The target is the DNA-binding transcriptional regulator BolA from Acetobacteraceae.

Target sequence: MGKSQMRLNRMKKIVETALAPQEMAIEDESHRHAHHSAVKHAEIGGGETHYRMVIVSQKFMGMNRVQRSRLVHELLREEFTTGLHALALTLKTPEEYESLPKIRP

Starting binder sequence: MKEFMYPIFEKTFKIKEGEFRSDGYFKEVDGRKFLVIEHRMREKGEPAFPLAKDMILVKSEKEAIKLAKKYFEEFKEEFLELLEERKRLRQ

The predicted pose of the binder on its target:
């Protein structure tokens, strides 16, 4: 899990510290993009470049979608200088999250 | 359990430095209706990647379309800001 999990763990800690999320899921989706010749990334061969994140935090209260996205990108700015290419973000308050279907039971 | 999904919204905004695109779908799961929407950006000379995804409870397909238009405009603003920030990070 070494190099393929290092960015994930860093981002998880950063988000936990800054946003104290009630719910968080961070998934490395680089495998879905690694075969593309047009992907520019670190020399290591395409890992840890594309992530999907679901962050549910009360700290998003009073923020519109642009403000939420801007906050997360600022928190993770350093990662974009070292190989992070894309974040697919779902950023919700607990109230907004509760309005979604609860598929898992 | 029955679910179905079909496209209802597609719009692209292009400038010299890149493009921004939203794809919206109407989805029904167990009688509940949703807008499923994905926003993607591309810098010139780069492959596209997702910027945001969402699944939003709606009352009807008409409401889903209206909401997709709203989110397109909001995330277009985010795309423009992010594109500027990515340029600065590369300096």
């Amino acid at each position: 899990m070494g190099k393929s999990q290092m960015r994930l763990n860093r981002m998880k800690k950063i988000v936990e510290t800054a946003l104290a999320p009630q719910e968080m899921a961070i998934e490395d989706e680089s495998h879905r993009h690694a075969h593309h010749s047009a992907v520019k990334h670190a020399e290591i061969g395409g890992g840890e470049t594309h992530y999907r994140m679901v962050i549910v935090s009360q700290k998003f209260m009073g923020m519109n979608r642009v403000q939420r996205s801007r906050l997360v990108h600022e928190l993770l700015r350093e990662e974009f200088t070292t190989g992070l290419h894309a974040l697919a973000l779902t950023l919700k308050t607990p109230e907004e999250y509760e309005s979604l279907p609860k598929i898992r039971p | 359990m029955k679910e179905f999904m079909y496209p209802i919204f597609e719009k692209t905004f292009k400038i010299k430095e890149g493009e921004f695109r939203s794809d919206g779908y109407f989805k029904e799961v167990d009688g509940r209706k949703f807008l499923v929407i994905e926003h993607r950006m591309r810098e010139k000379g780069e492959p596209a990647f997702p910027l945001a995804k969402d699944m939003i409870l709606v009352k009807s397909e008409k409401e889903a379309i209206k909401l997709a238009k709203k989110y397109f405009e909001e995330f277009k603003e985010e795309f423009l800001e992010l594109l500027e920030e990515r340029k600065r990070l590369r300096q």

All structures and binding changes described here are computational predictions rather than experimental observations.

The first step makes three replacements in the binder: E46->N, L51->E and L82->Y. Loop residue E46 grazes the target's A38 and H85, L51 in strand 4 shares a backbone hydrogen bond with target L89, and L82 in the helix rests on target H73. Predicted affinity decreases, so the starting design remains the current lead. The variant cannot be placed reliably on the target, and the loss cannot be assigned to any one replacement.

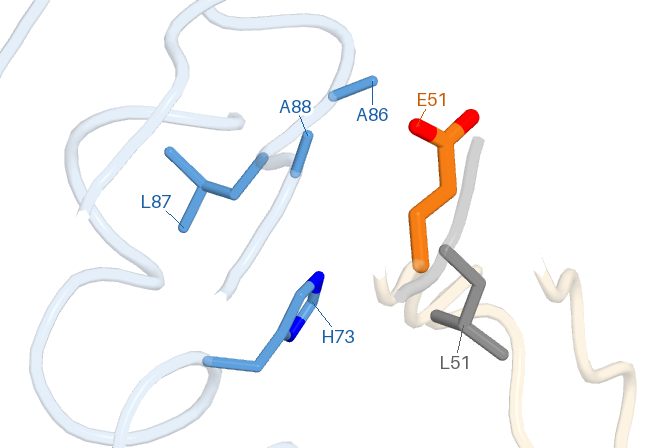
L51->E is shown with target H73, A86, L87 and A88, with the old side chain in gray, the new one in orange and target residues in blue. Throughout, dashed lines are the polar contacts of just the one model drawn; some don't hold up in repeat predictions, and the text doesn't count them.

Step 2 makes E85->F in the binder's helix, where the glutamate only brushes target R77. The modelled interaction gets stronger, and this variant becomes the current lead. F85 lies against R77, probably because a flat ring offers the long arginine side chain a broad surface to rest on.

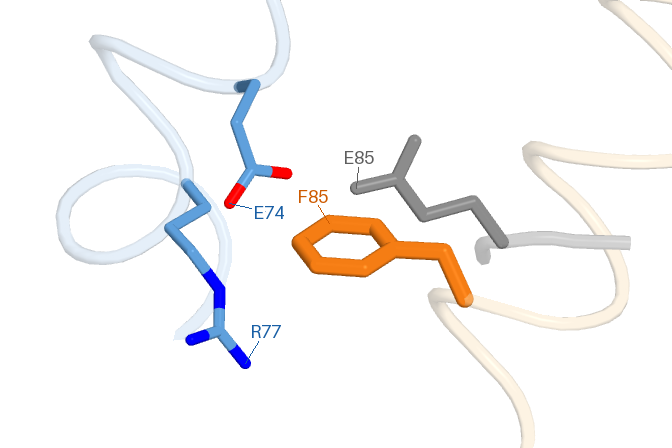
E85->F is shown beside target E74 and R77.

Step 3, D54->Y, replaces an aspartate in strand 4 that forms a salt bridge with target K92. The predicted effect is strongly negative, and D54 stays. No dependable binding arrangement emerges. Tyrosine removes the negative charge and adds bulk, either of which could be responsible.

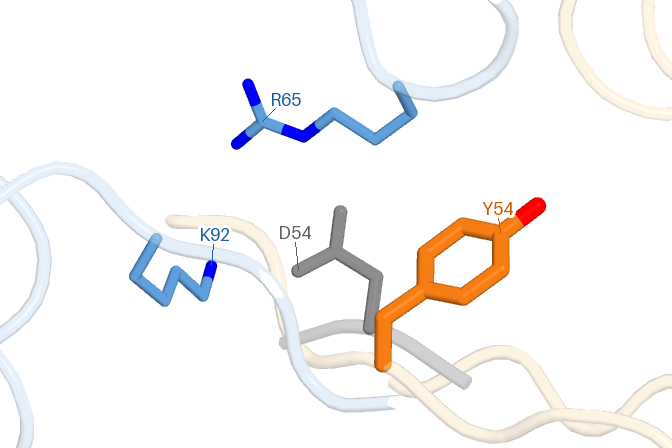
D54->Y is overlaid on the earlier design's pose, near target R65 and K92.

In step 4, E81->N changes a helix residue that pairs with the positive charge of target R70. Predicted affinity decreases sharply, leaving the current lead in place. The variant's position on the target is uncertain, but a shorter, neutral asparagine cannot preserve the salt bridge, which is a likely cause.

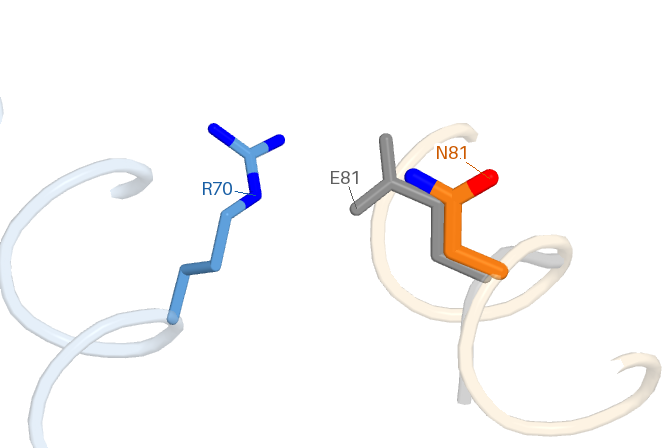
E81->N is overlaid on the earlier design's pose, beside target R70.

Step 5 makes D54->S at the binder position that pairs with target K92. The modelled interaction gets much weaker, and the replacement is dropped. Again there is no reliable model of the complex. Since small serine and large tyrosine both fare badly, the missing charge is a better explanation than size.

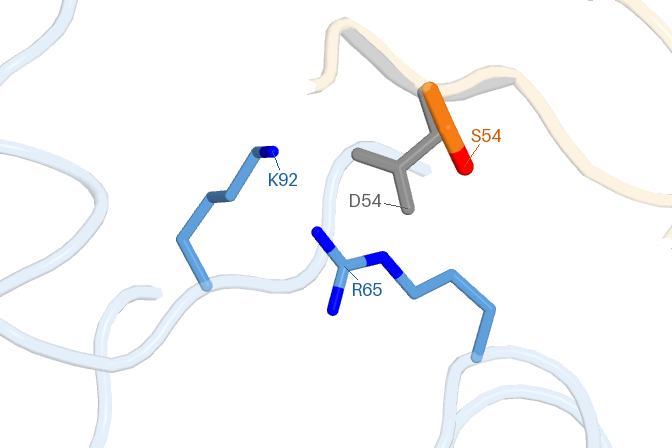
D54->S is superimposed on the earlier design's pose, with target R65 and K92.

Step 6 introduces P50->L in strand 4, where proline sits against target A88. Predicted affinity increases greatly, and L50 joins the current lead. Leucine touches the same alanine, so a new partner does not explain the gain. It may cover that small nonpolar side chain more fully. Proline also restricts the backbone and lacks an amide hydrogen, so its removal may help the binder's strand lie alongside the target's.

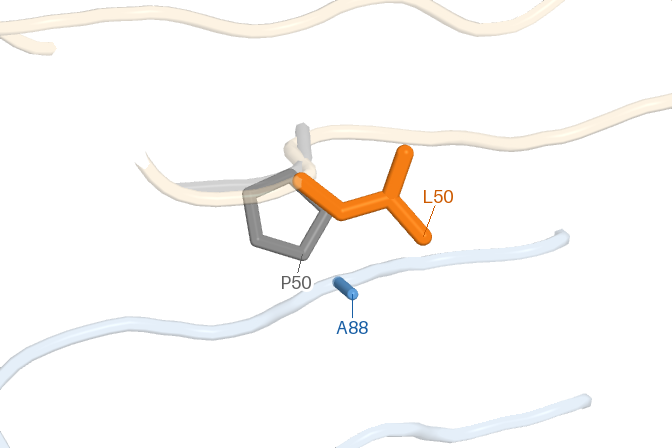
P50->L is shown at target A88, with the old binder laid onto the new pose.

Step 7 is E81->I. In the current lead, this glutamate leans on target V66 as well as forming its salt bridge with target R70. The predicted effect is markedly negative, so E81 is retained. Isoleucine makes only glancing contact with either residue. As with asparagine, the result suggests that this position needs an acidic group able to reach the arginine.

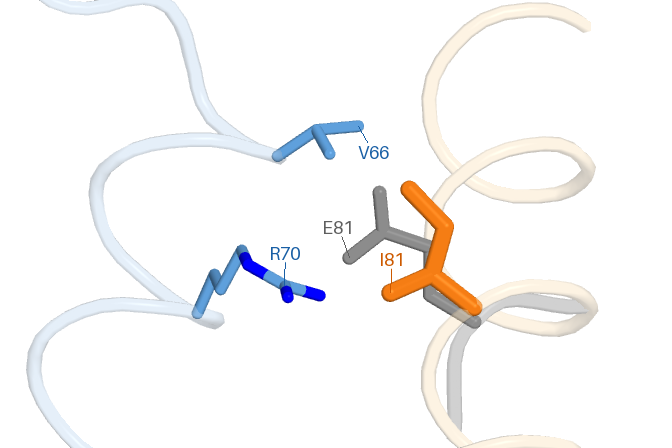
E81->I is shown with target V66 and R70.

Step 8 combines E46->K, L51->I and E81->N. Beforehand, E46 forms a hydrogen bond with target H85, L51 pairs through its backbone with target L89, and E81 engages target V66 and R70. The modelled interaction gets far weaker, and none of the three is kept. The complex is too uncertain for new contacts to be read. E81->N was damaging alone and may suffice to explain the loss, leaving the other two effects unknown.

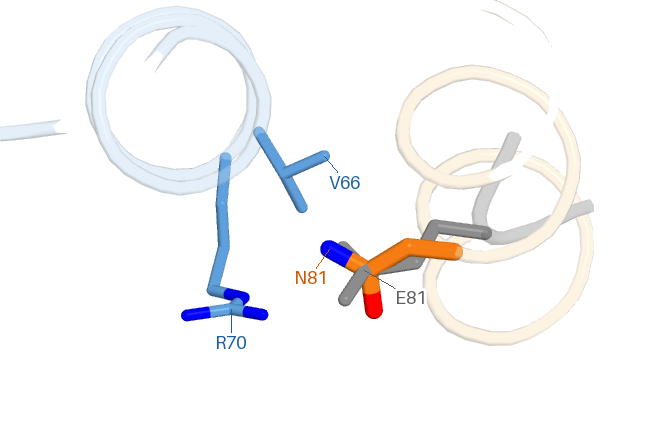
E81->N is overlaid on the earlier design's pose, near target V66 and R70.

In step 9, L89->R changes a leucine near the end of the binder's helix that nestles against target F80. There is a large decrease in predicted affinity, and the leucine stays. The arginine forms a salt bridge with target E78, and the binder shifts. Some contacts appear, including binder V29 against target P101, but binder L51 loses its backbone hydrogen bond, binder E78 its salt bridge with target R65, and binder F85 its contact with target H73. The new charge pair apparently cannot repay the loss of a nonpolar contact and the disturbed strand pairing.

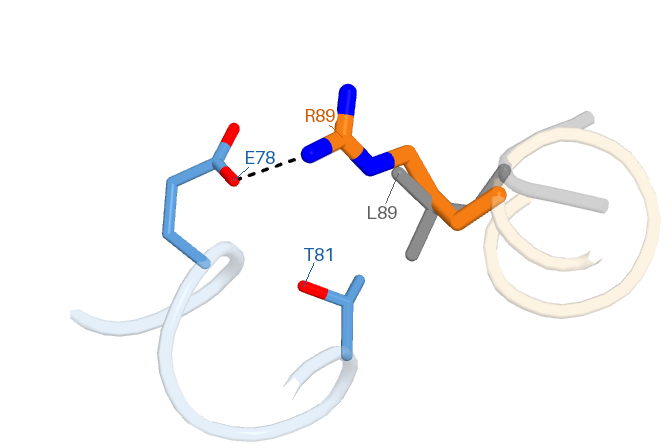
L89->R is shown with target E78 and T81, with the old binder laid onto the new pose.

Step 10 brings together E46->L, P47->R and F85->L. In the binder's loop, E46 bonds to target H85 and P47 rests on target H36, while F85 in the helix spans target H73, R77 and F80. The predicted effect is strongly negative, and the set is discarded. R47 still meets target H36, but L46 hardly reaches target H85, and L85 only skims target H73 and E74. Losing the broad ring and the loop's hydrogen bond could both contribute, though their effects are not separated.

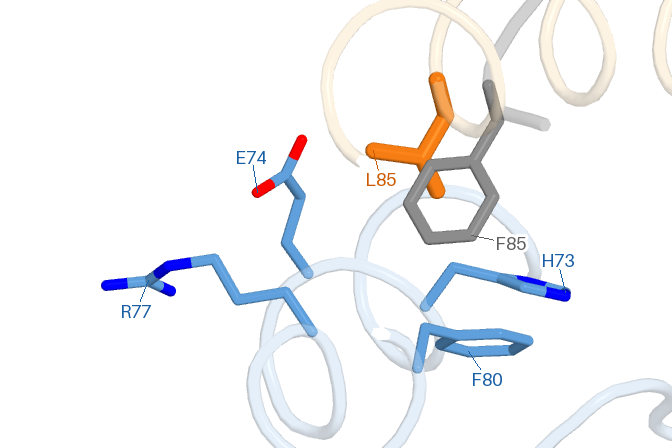
F85->L is shown among target H73, E74, R77 and F80.

Step 11 makes V29->Y, F34->L and M55->L in strands 2, 3 and 4. V29 has no consistent target contact, whereas F34 and M55 both touch target P101. Predicted affinity increases, and all three pass into the current lead. Y29 reaches target I103, L34 contacts target P101 and I103, and L55 lightly touches the same segment. Elsewhere, binder L57 meets target P101, binder E74 bonds to the backbone of target R65, and binder R88 forms a salt bridge with target E74. As a group, the replacements may fit the nonpolar residues of the target's tail better.

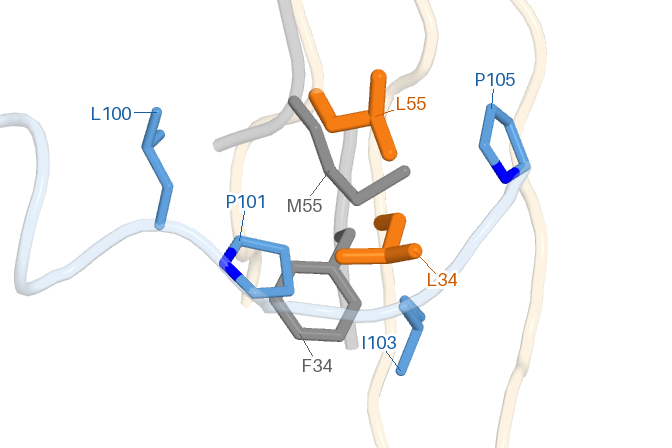
M55->L and F34->L are shown with target L100, P101, I103 and P105.

Step 12, F85->E, replaces the ring that lies across target H73, R77 and F80. The modelled interaction gets much weaker, so F85 remains. The glutamate does form a salt bridge with target R77, and binder K53 and D54 gain polar contacts, but binder E46 and E74 lose their hydrogen bonds to the target. Read with step 2, this suggests that aromatic coverage matters more here than matching the arginine's charge.

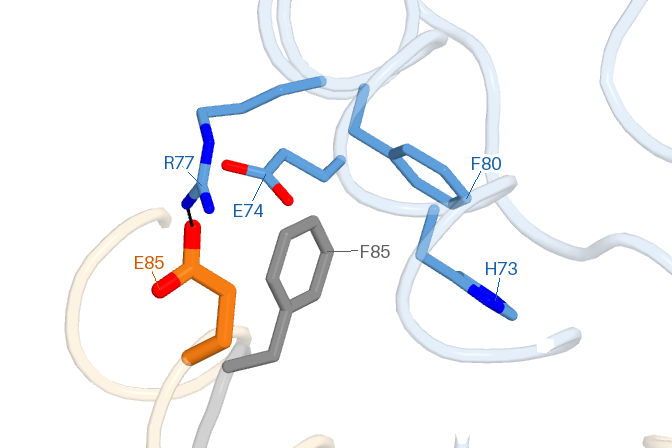
F85->E is shown beside target H73, E74, R77 and F80.

Step 13 combines L34->E, E74->L and L82->A. Binder L34 contacts target P101 and I103, binder E74 lies against target R65 and bonds to its backbone, and binder L82 covers target H73. Predicted affinity decreases steeply, and the current lead stands. No trustworthy placement is found. A charge beside nonpolar residues, a lost hydrogen bond and a shortened side chain are all plausible causes.

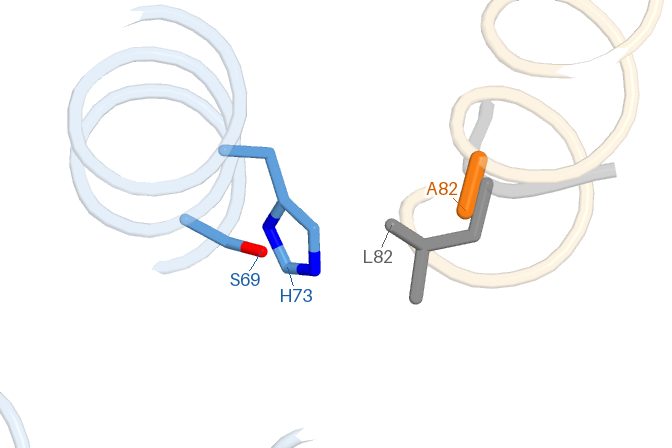
L82->A is superimposed on the earlier design's pose, with target S69 and H73.

Step 14 makes E78->F in the binder's helix. The glutamate forms a salt bridge with target R65 and sits against target S69, with which it shares a hydrogen bond. The predicted effect is positive, and F78 is carried forward. The ring contacts target V66, S69, R70 and H73, and the binder shifts. Binder Y29 and R32 gain contacts with the target's tail, while binder L57 leaves target P101 and binder E46 and E74 lose hydrogen bonds. Covering about two turns of the target helix seems to outweigh the interactions given up.

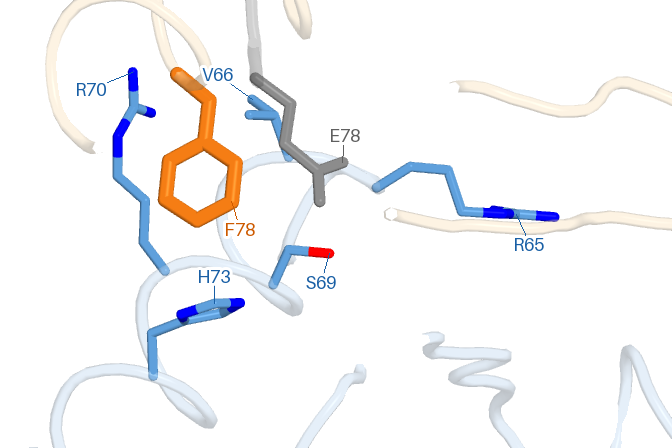
E78->F is shown with target R65, V66, S69, R70 and H73.

In step 15, P47->G alters the loop proline that rests on target H36. Predicted affinity is essentially unchanged, and the current lead keeps P47. Glycine scarcely contacts the histidine, while the backbone of binder G45 gains a hydrogen bond to target S37. These changes may offset each other, or both may matter little.

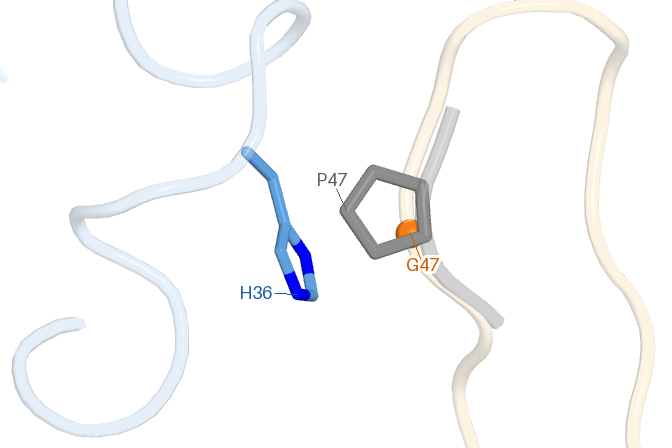
P47->G is shown next to target H36.

Step 16 is F78->H, at the binder ring that covers target V66, S69, R70 and H73. The modelled interaction stays about as strong, and F78 is retained. Histidine keeps the first three contacts and adds a hydrogen bond to target S69. Binder H39 also bonds to target R65, while binder E74 loses contact with target V66. The site appears to accept either flat ring, with polar bonding perhaps making up for histidine's smaller surface.

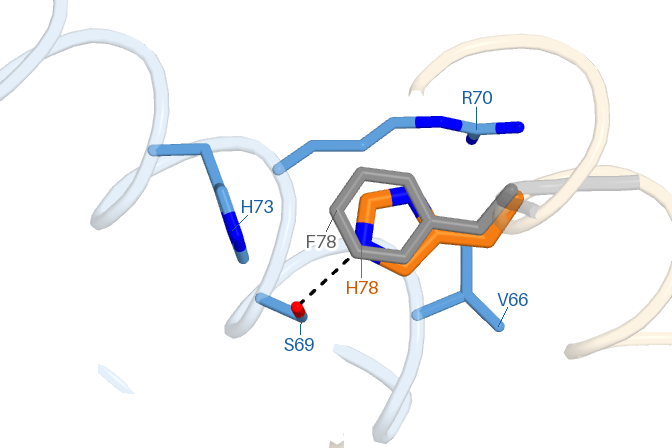
F78->H is shown among target V66, S69, R70 and H73.

Step 17 makes P47->L, again at the proline touching target H36. The predicted effect is neutral, and the replacement is not adopted. Leucine preserves that contact. With proline, glycine and leucine performing alike, this side chain probably contributes little.

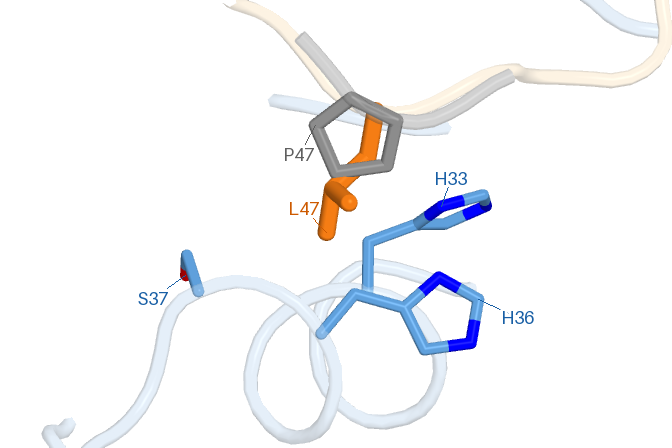
P47->L is shown with target H33, H36 and S37.

The best design overall is the one from step 14. It carries V29->Y, F34->L, P50->L, M55->L, E78->F and E85->F, its interface is modelled with confidence, and its predicted interaction is far stronger than that of the starting design.

Final binder sequence: MKEFMYPIFEKTFKIKEGEFRSDGYFKEYDGRKLLVIEHRMREKGEPAFLLAKDLILVKSEKEAIKLAKKYFEEFKEFFLELLEFRKRLRQ

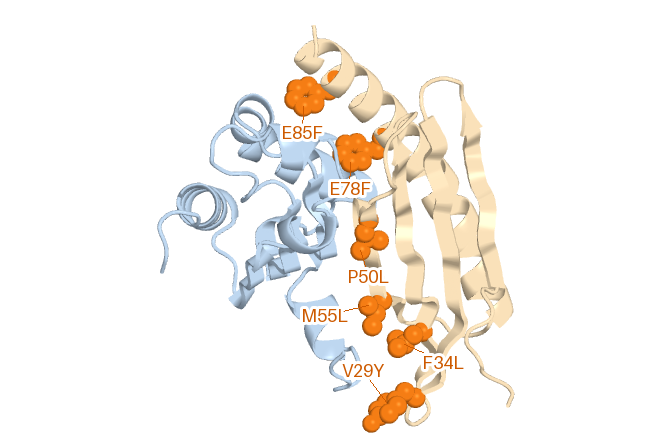
The whole final complex is shown with the target in pale blue, the binder in pale orange and the side chains that differ from the start as orange spheres.

For this target, the predictions favor a binder that combines strand pairing with a closely fitted helix. In strand 4, the backbones of binder L51 and K53 bond to target L89, and leucine is much preferred to proline at position 50, opposite target A88. The binder's helix does best with flat rings: phenylalanine or histidine at 78, over target V66, S69 and R70, and phenylalanine at 85, against target R77 and F80. Binder L82 and L89 extend this surface, although position 82 was never varied alone. Binder Y29, L34 and L55 are favored as a group beside the target's tail, while loop position 47 tolerates quite different side chains.

The predictions also favor keeping two acidic binder residues, D54 facing target R65 and K92, and E81 facing target R70. They argue against neutralizing either one, and against trading the nonpolar contacts at binder positions 78, 85 and 89 for charged side chains, even when these can form a salt bridge.